# Point mutations in a minibinder against a Toprim domain-containing protein

The starting design is a 91-residue minibinder modelled against a Toprim domain-containing protein from Bacillales. The target sequence may represent a single domain of that protein.

Target sequence: MIVDKCIIVEGRSDKLNIAPIFAEDVKIICTNGTISEDALLDLLEPFEECKLYTLFDADNSGEKLRKLTKRIYSEAVHLFIPRTYIEVANAPRKVLANLLSEAKFSVHKQYLSSSIEI

Starting design: VVEQLAAINTDDEDEKVDGYSAVFERLDQQLQQQGGSQQQQDQEFEREMQRVEQRFAQNALLQVGVKRARFQFVRRVGQQQRLQQLHHHHQ

In silico complex, binder last:
Amino acid sequence: MIVDKCIIVEGRSDKLNIAPIFAEDVKIICTNGTISEDALLDLLEPFEECKLYTLFDADNSGEKLRKLTKRIYSEAVHLFIPRTYIEVANAPRKVLANLLSEAKFSVHKQYLSSSIEI
Amino acid sequence: VVEQLAAINTDDEDEKVDGYSAVFERLDQQLQQQGGSQQQQDQEFEREMQRVEQRFAQNALLQVGVKRARFQFVRRVGQQQRLQQLHHHHQ
């Protein structure tokens, strides 16, 4: 079966921070900074049949990437880190895991602290 | 299609690309309303895309708009085929 869910992030540090959290096979796509629409279309072409999620930084660069992705992939689900962390690379994995779990990704339970810490 | 593309006249590059892509979105809707098979719709959509790509080969923003439109067409067709298979499976 074709991989059904993909997530796009800005850079390698974002990918490295979130990759350990997933308890399923998820393709993590990196824009590697500012990207033109032409380049984003080329990047996403292999993933035309995926359910696409975006996880960009909570700043102006991230908002531009969300708007660009929405223009070409209107069905994409946009995930938002709390603005206090600004960058996905700097967000605590427990925060990211809760966000990803709420979006219905399978995540390793060691990152879901609310049900463990009473 | 060519005349609709030629009528797009704005200084904003994003609006140009949006407009170019929207022409093909309307074409897709027209082909769906005509009721041909998906294969017939695919062939006609691709034929028009190729004509436009060749006719406007030197218009970089239009080529981006066409690329976006092809991406969205493939996705719409795939989503409809998955939904139709779900309905068939459900019945």

All structures and effects on binding described here are computed rather than measured.

The binder lays helix 4 across a largely acidic surface of the target. Along this helix, V64, K67 and R68 meet the area around target E37, D38, L41 and D42, and F71 lies among target L41, L44, E45, E48 and Y73. Further on, Q72 contacts the backbone of target R71, while V74 and R75 reach the target's loops around E48. From helix 2, binder D18 pairs with target R71. Each variant is compared with the baseline, meaning the best design up to that point.

(1) K67Y brings a large decline in predicted affinity from the baseline. Binder K67, on helix 4, forms salt bridges with target D38 and D42 and rests against L41. Tyrosine replaces this flexible, positive side chain with a bulky neutral ring, and the variant cannot be placed reliably on the target. The lost charge pairing is a likely cause, and K67 stays.

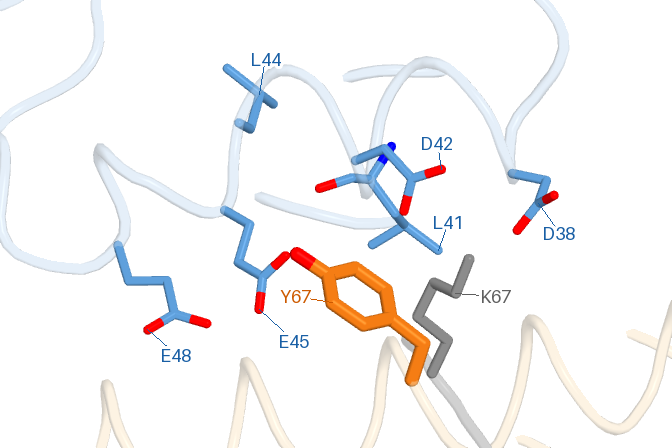
K67Y is overlaid on the earlier design's pose near target D38, L41 and D42, with the old side chain in gray, the new one in orange and target residues in blue. The close-ups each come from a single predicted structure, whose polar contacts are dashed; the description keeps to bonds found in a majority of the models.

(2) F71K is expected to impair binding severely. The binder's F71 ring, in the middle of the helix 4 contact face, packs against target L41, L44 and Y73 as well as E45 and E48. No dependable binding arrangement emerges with lysine. Although the nearby glutamates might seem to invite a positive charge, the hydrophobic part of this patch probably needs a broad nonpolar surface over it.

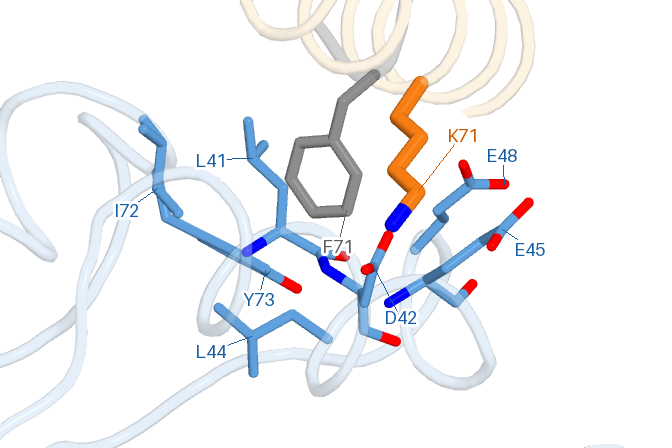
F71K is overlaid on the earlier pose among target L41, L44, E45, E48 and Y73.

(3) With V64M, the binder is predicted to underperform the baseline. Binder V64, on helix 4, sits against target E37 and D38. Methionine is also nonpolar, but it is longer and more flexible, and its contacts remain uncertain because the complex is poorly defined. The result suggests that this position suits a compact side chain.

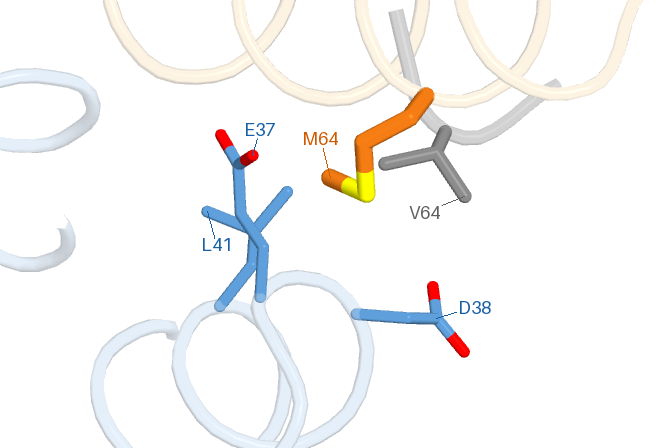
V64M is shown beside target E37, D38 and L41.

(4) Q79K weakens predicted binding. Binder Q79 lies further along helix 4 and only grazes target E75. A lysine could in principle pair with that glutamate, but the variant yields no trustworthy placement to support the idea. So marginal an original contact does not explain the decline.

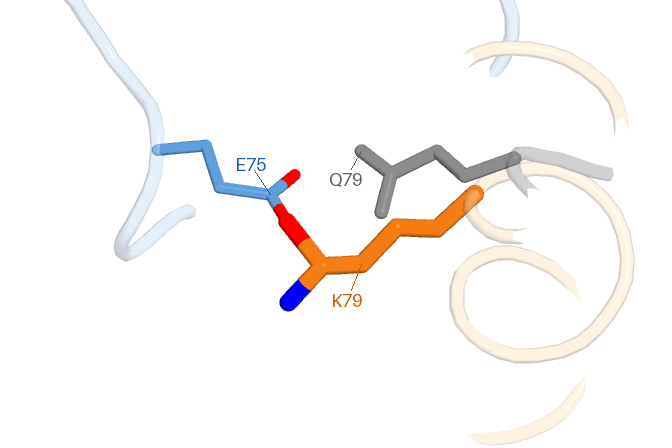
Q79K is shown with target E75.

(5) For Q72F, computed affinity falls below the baseline. Binder Q72, on helix 4, makes a hydrogen bond to the backbone of target R71. A phenylalanine side chain cannot form such a bond, and the variant's position on the target is uncertain. A plausible reading is that the ring deprives a polar backbone group of its partner without adding useful packing.

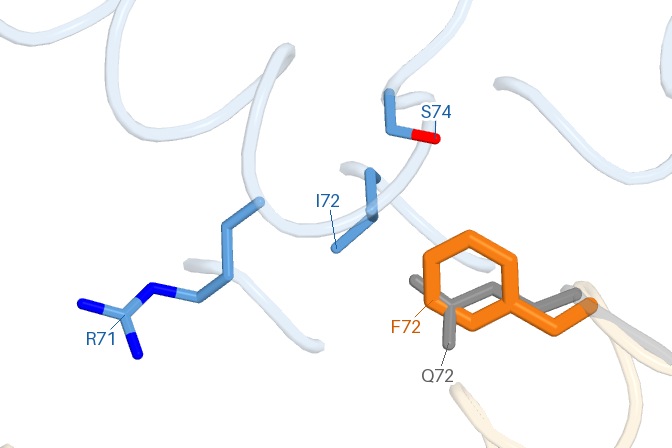
Q72F is shown near target R71, I72 and S74.

(6) V17H probably impairs binding, according to the prediction. Binder V17, on helix 2, makes only glancing contact with target E37, and the histidine variant has no well-defined bound position. The larger ring may fit poorly at this edge of the interface, but the contacts give no clear reason.

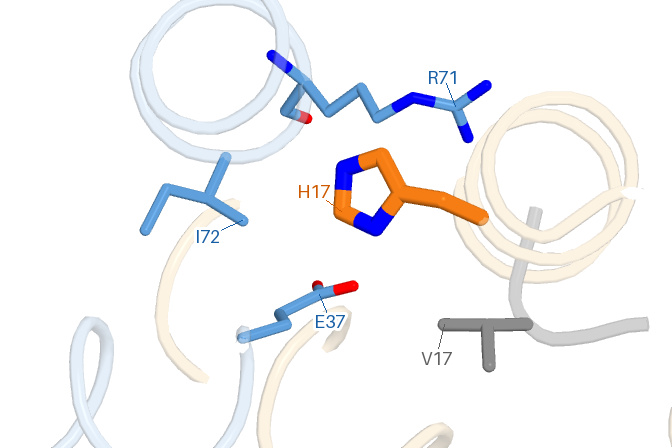
V17H is overlaid on the earlier pose near target E37, R71 and I72.

(7) With F71R, the modelled binder falls far short of the baseline. Arginine has a flat end group and a charge complementary to target E45 and E48, yet no reliable complex results. As with lysine, the likely problem is that a charged side chain cannot replace the phenyl ring's packing against target L41, L44 and Y73.

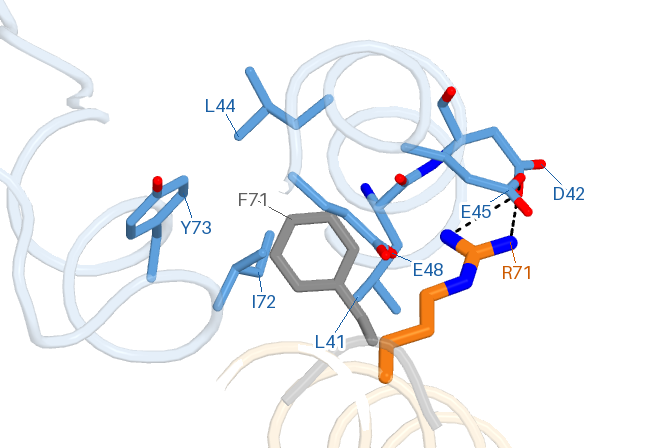
F71R is shown among target L41, L44, E45, E48 and Y73.

(8) F71W weakens computed binding, though less than either charged replacement. Tryptophan preserves the aromatic character of binder F71, which may account for the smaller penalty. Its placement is nevertheless uncertain, and its larger ring system may not fit the space that phenylalanine occupies between target L41, L44 and Y73. The baseline keeps F71.

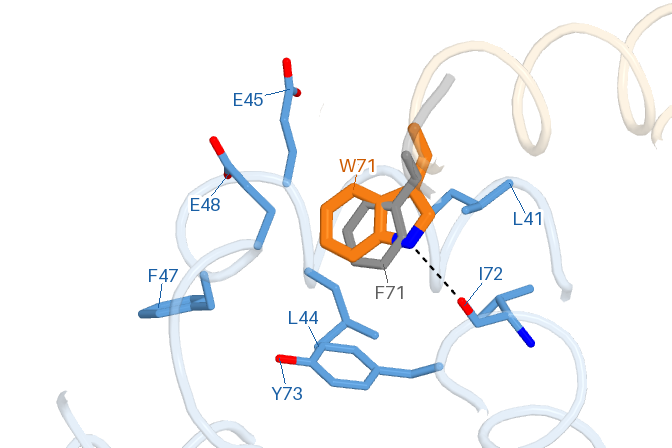
F71W is shown with target L41, L44, F47, I72 and Y73.

(9) V64R produces a steep drop in predicted affinity. Because binder V64 touches target E37 and D38, arginine looks like a reasonable way to add salt bridges, but the variant finds no convincing position on the target. Taken with V64M, this suggests that the close fit of a short side chain matters more here than charge complementarity.

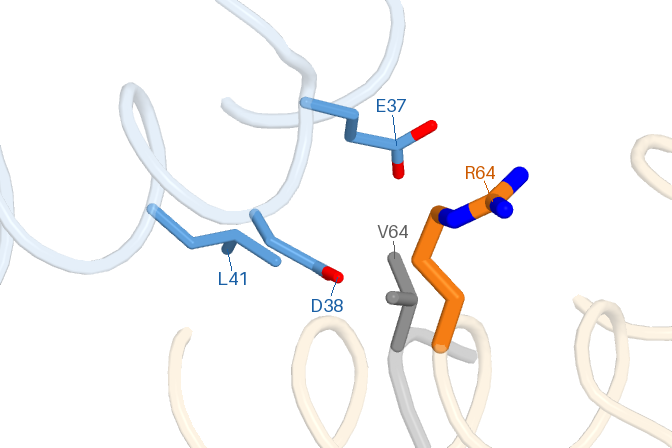
V64R is shown next to target E37, D38 and L41.

(10) V64H is expected to impair binding greatly. Histidine puts a rigid, polar ring where the binder's valine meets target E37 and D38, and the resulting contacts cannot be assigned with confidence. Methionine, arginine and histidine are all larger than valine, and the polar ones fare worst. Both size and polarity therefore appear to count against a residue at this position.

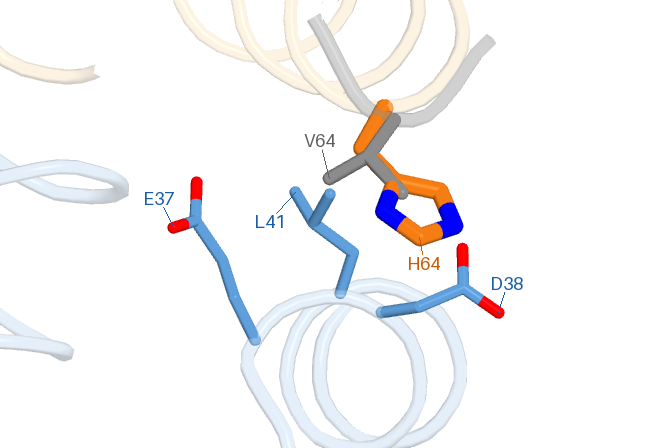
V64H is shown alongside target E37, D38 and L41.

(11) With D18K, the binder underperforms the baseline in the prediction. Binder D18, on helix 2, forms a salt bridge with target R71, a positive residue on this mostly negative surface. The lysine variant has no reliable placement. Reversing the charge presumably turns an attraction into a repulsion, so D18 is retained.

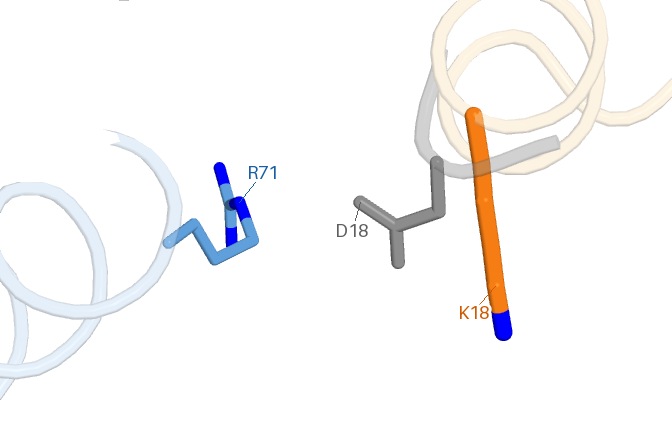
D18K is shown with target R71.

(12) K67M sharply weakens predicted binding. Methionine resembles lysine in shape and could in principle still lie against target L41, but it cannot form the salt bridges to D38 and D42. The complex again becomes ill-defined. Since both an aromatic and a slender neutral replacement do much worse than lysine, the positive charge is probably what binder position 67 needs.

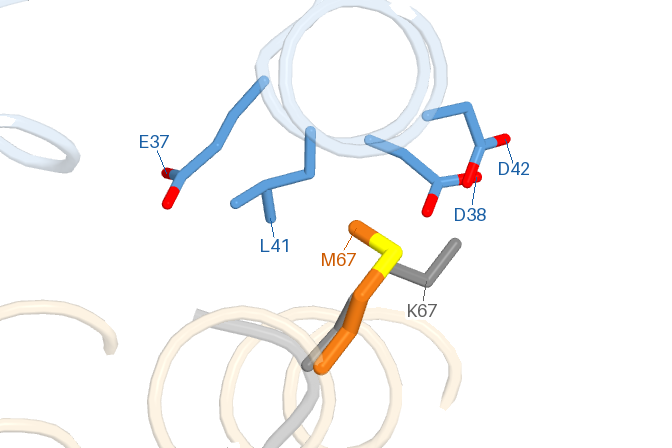
K67M is overlaid on the earlier pose near target D38, L41 and D42.

(13) V74R gives an improvement in predicted affinity over the baseline. Binder V74, on helix 4, rests against target E48 without answering its charge. Arginine keeps that packing and adds a salt bridge to the same glutamate. Elsewhere, binder D14 gains a salt bridge with target R71. The benefit plausibly comes from adding charge pairing without sacrificing the existing contact, and this variant becomes the baseline.

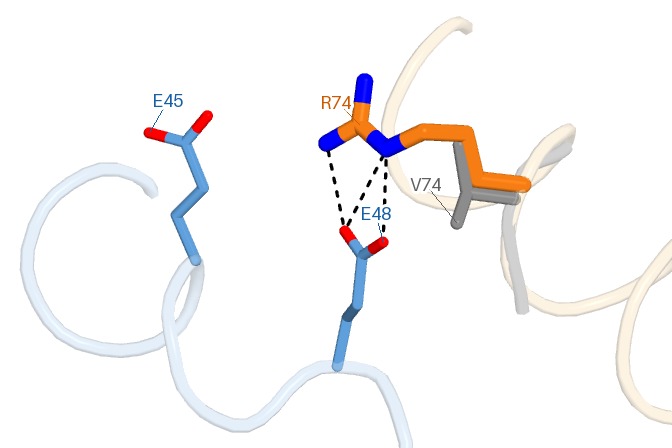
V74R is shown beside target E45 and E48.

(14) Q79I is predicted to improve binding over the V74R baseline. The binder's glutamine only brushes target E75, and the isoleucine makes similarly faint contact with target E49. These contacts do not account for the gain, nor for why isoleucine helps near acidic residues where lysine does not. Q79I is carried forward, making the baseline V74R+Q79I.

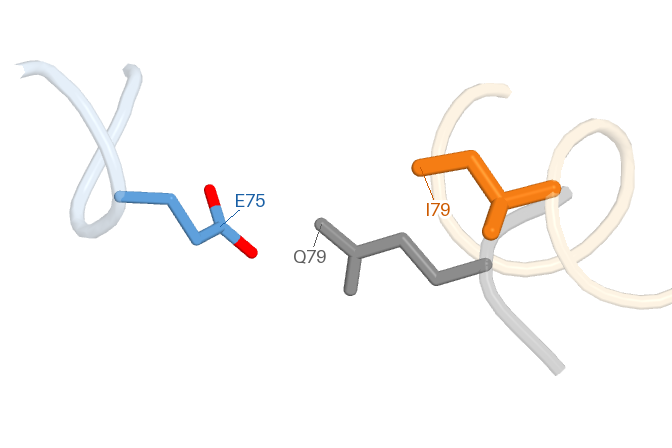
Q79I is shown with target E75.

(15) With R74E, the binder is computed to perform far below the baseline. In the current design, binder R74 forms salt bridges with target E45 as well as E48, and still packs against E48. Glutamate would bring a negative charge up to these acidic residues, and no dependable complex is obtained. The order of arginine over valine, with glutamate far behind arginine, is consistent with charge governing this position. R74 stays.

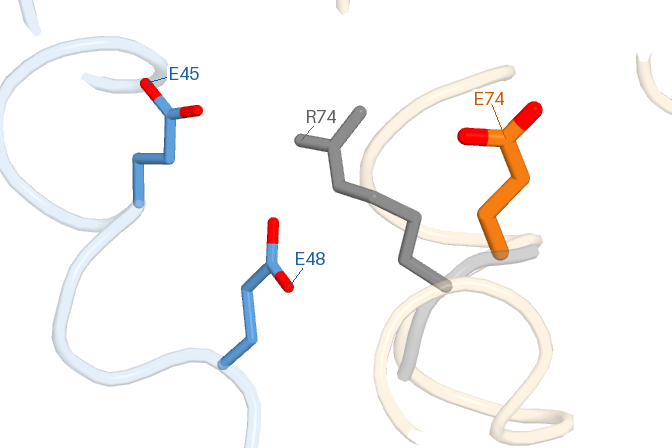
R74E is overlaid on the earlier pose beside target E45 and E48.

(16) F73Y improves modelled binding. Binder position 73 is on helix 4, but neither phenylalanine nor tyrosine keeps a consistent contact with the target. The interface changes elsewhere, as binder R68 gains packing against target E37. The added hydroxyl may act indirectly, through the way the helix sits, though the contacts do not establish a mechanism. The baseline becomes V74R+Q79I+F73Y.

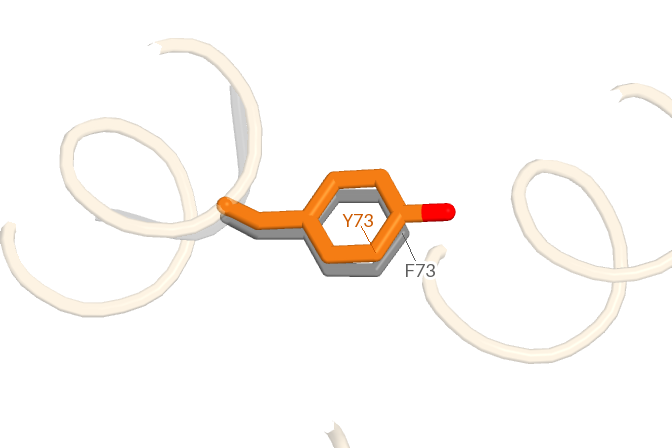
F73Y is shown on the binder, with no target residue near enough to be drawn.

(17) R68E causes a large loss of predicted affinity. Binder R68, on helix 4, forms a salt bridge with target E37 and lies against E37, L41, R71 and I72. Glutamate might be expected to suit the positive target R71, but the variant cannot be positioned with confidence. It probably repels E37 and is too short to reproduce the arginine's packing, so R68 is kept.

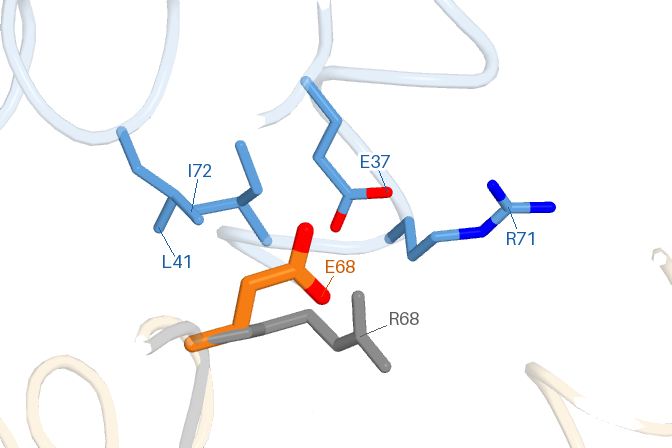
R68E is overlaid on the earlier pose among target E37, L41, R71 and I72.

(18) V17N is expected to improve binding. In this baseline, binder V17 on helix 2 packs against target R71, and asparagine keeps that contact. A small polar amide may suit the arginine's surroundings better than valine does, without the bulk of the histidine tried in the starting design. No new hydrogen bond to the target appears, so this explanation is tentative. V17N is carried forward.

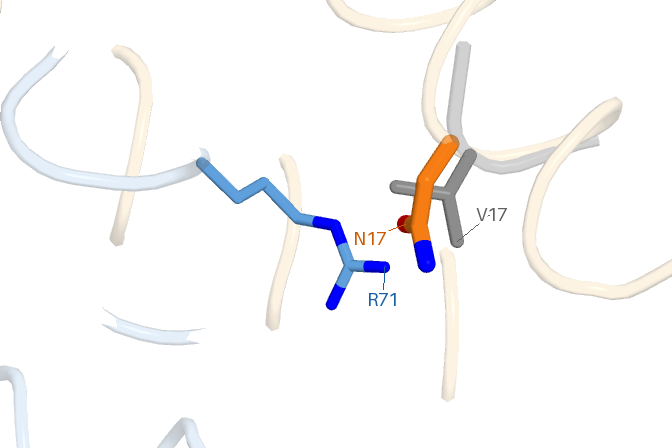
V17N is shown next to target R71.

The best design overall is V17N+F73Y+V74R+Q79I, whose predicted binding is far better than that of the starting design.

Final design: VVEQLAAINTDDEDEKNDGYSAVFERLDQQLQQQGGSQQQQDQEFEREMQRVEQRFAQNALLQVGVKRARFQYRRRVGIQQRLQQLHHHHQ

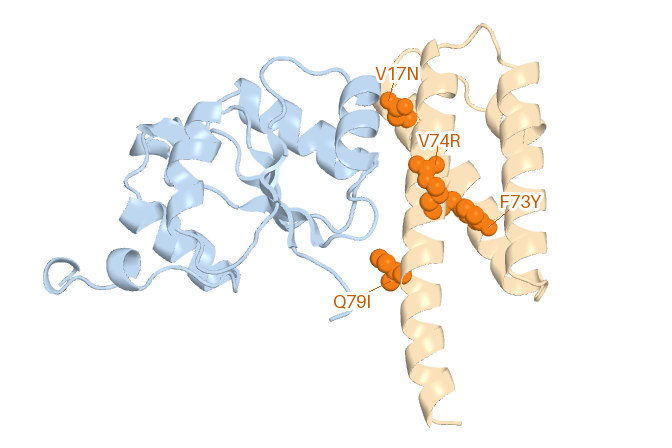
The whole final complex is shown with the target in pale blue, the binder in pale orange and the side chains that differ from the start as orange spheres.

The final interface is modelled with confidence and remains centred on helix 4. Binder R75 hydrogen-bonds to target Y73 and to the backbone of E48 and C50, and forms a salt bridge with E75. Binder R82 pairs with target E49 and bonds to the backbone of I2. On helix 2, D14 forms salt bridges with target K67 and R71, while D18 is no longer among the contacts. Binder D14, R75 and R82 are not mutated in any variant, so their individual contributions are untested.

For this target, the predictions favor a helix that presents an aromatic residue flanked by positive side chains. Binder position 71 does best with phenylalanine over target L41, L44 and Y73. Around it, the preferred residues are lysine at 67 for target D38 and D42, arginine at 68 for E37, and arginine at 74 for E45 and E48. A compact valine suits binder position 64, and a glutamine able to bond to the target backbone suits 72. Asparagine at 17, tyrosine at 73 and isoleucine at 79 are also favored, for less certain reasons.

The predictions disfavor neutral replacements at binder position 67, acidic residues at 68 or 74, and the bulkier side chains tried at 17, 64, 71 and 72. They also argue against adding positive charge merely because the target surface is acidic, since it lowers predicted binding at 18, 64, 71 and 79. Added charge is favored where it reaches an acidic partner and preserves the packing already in place.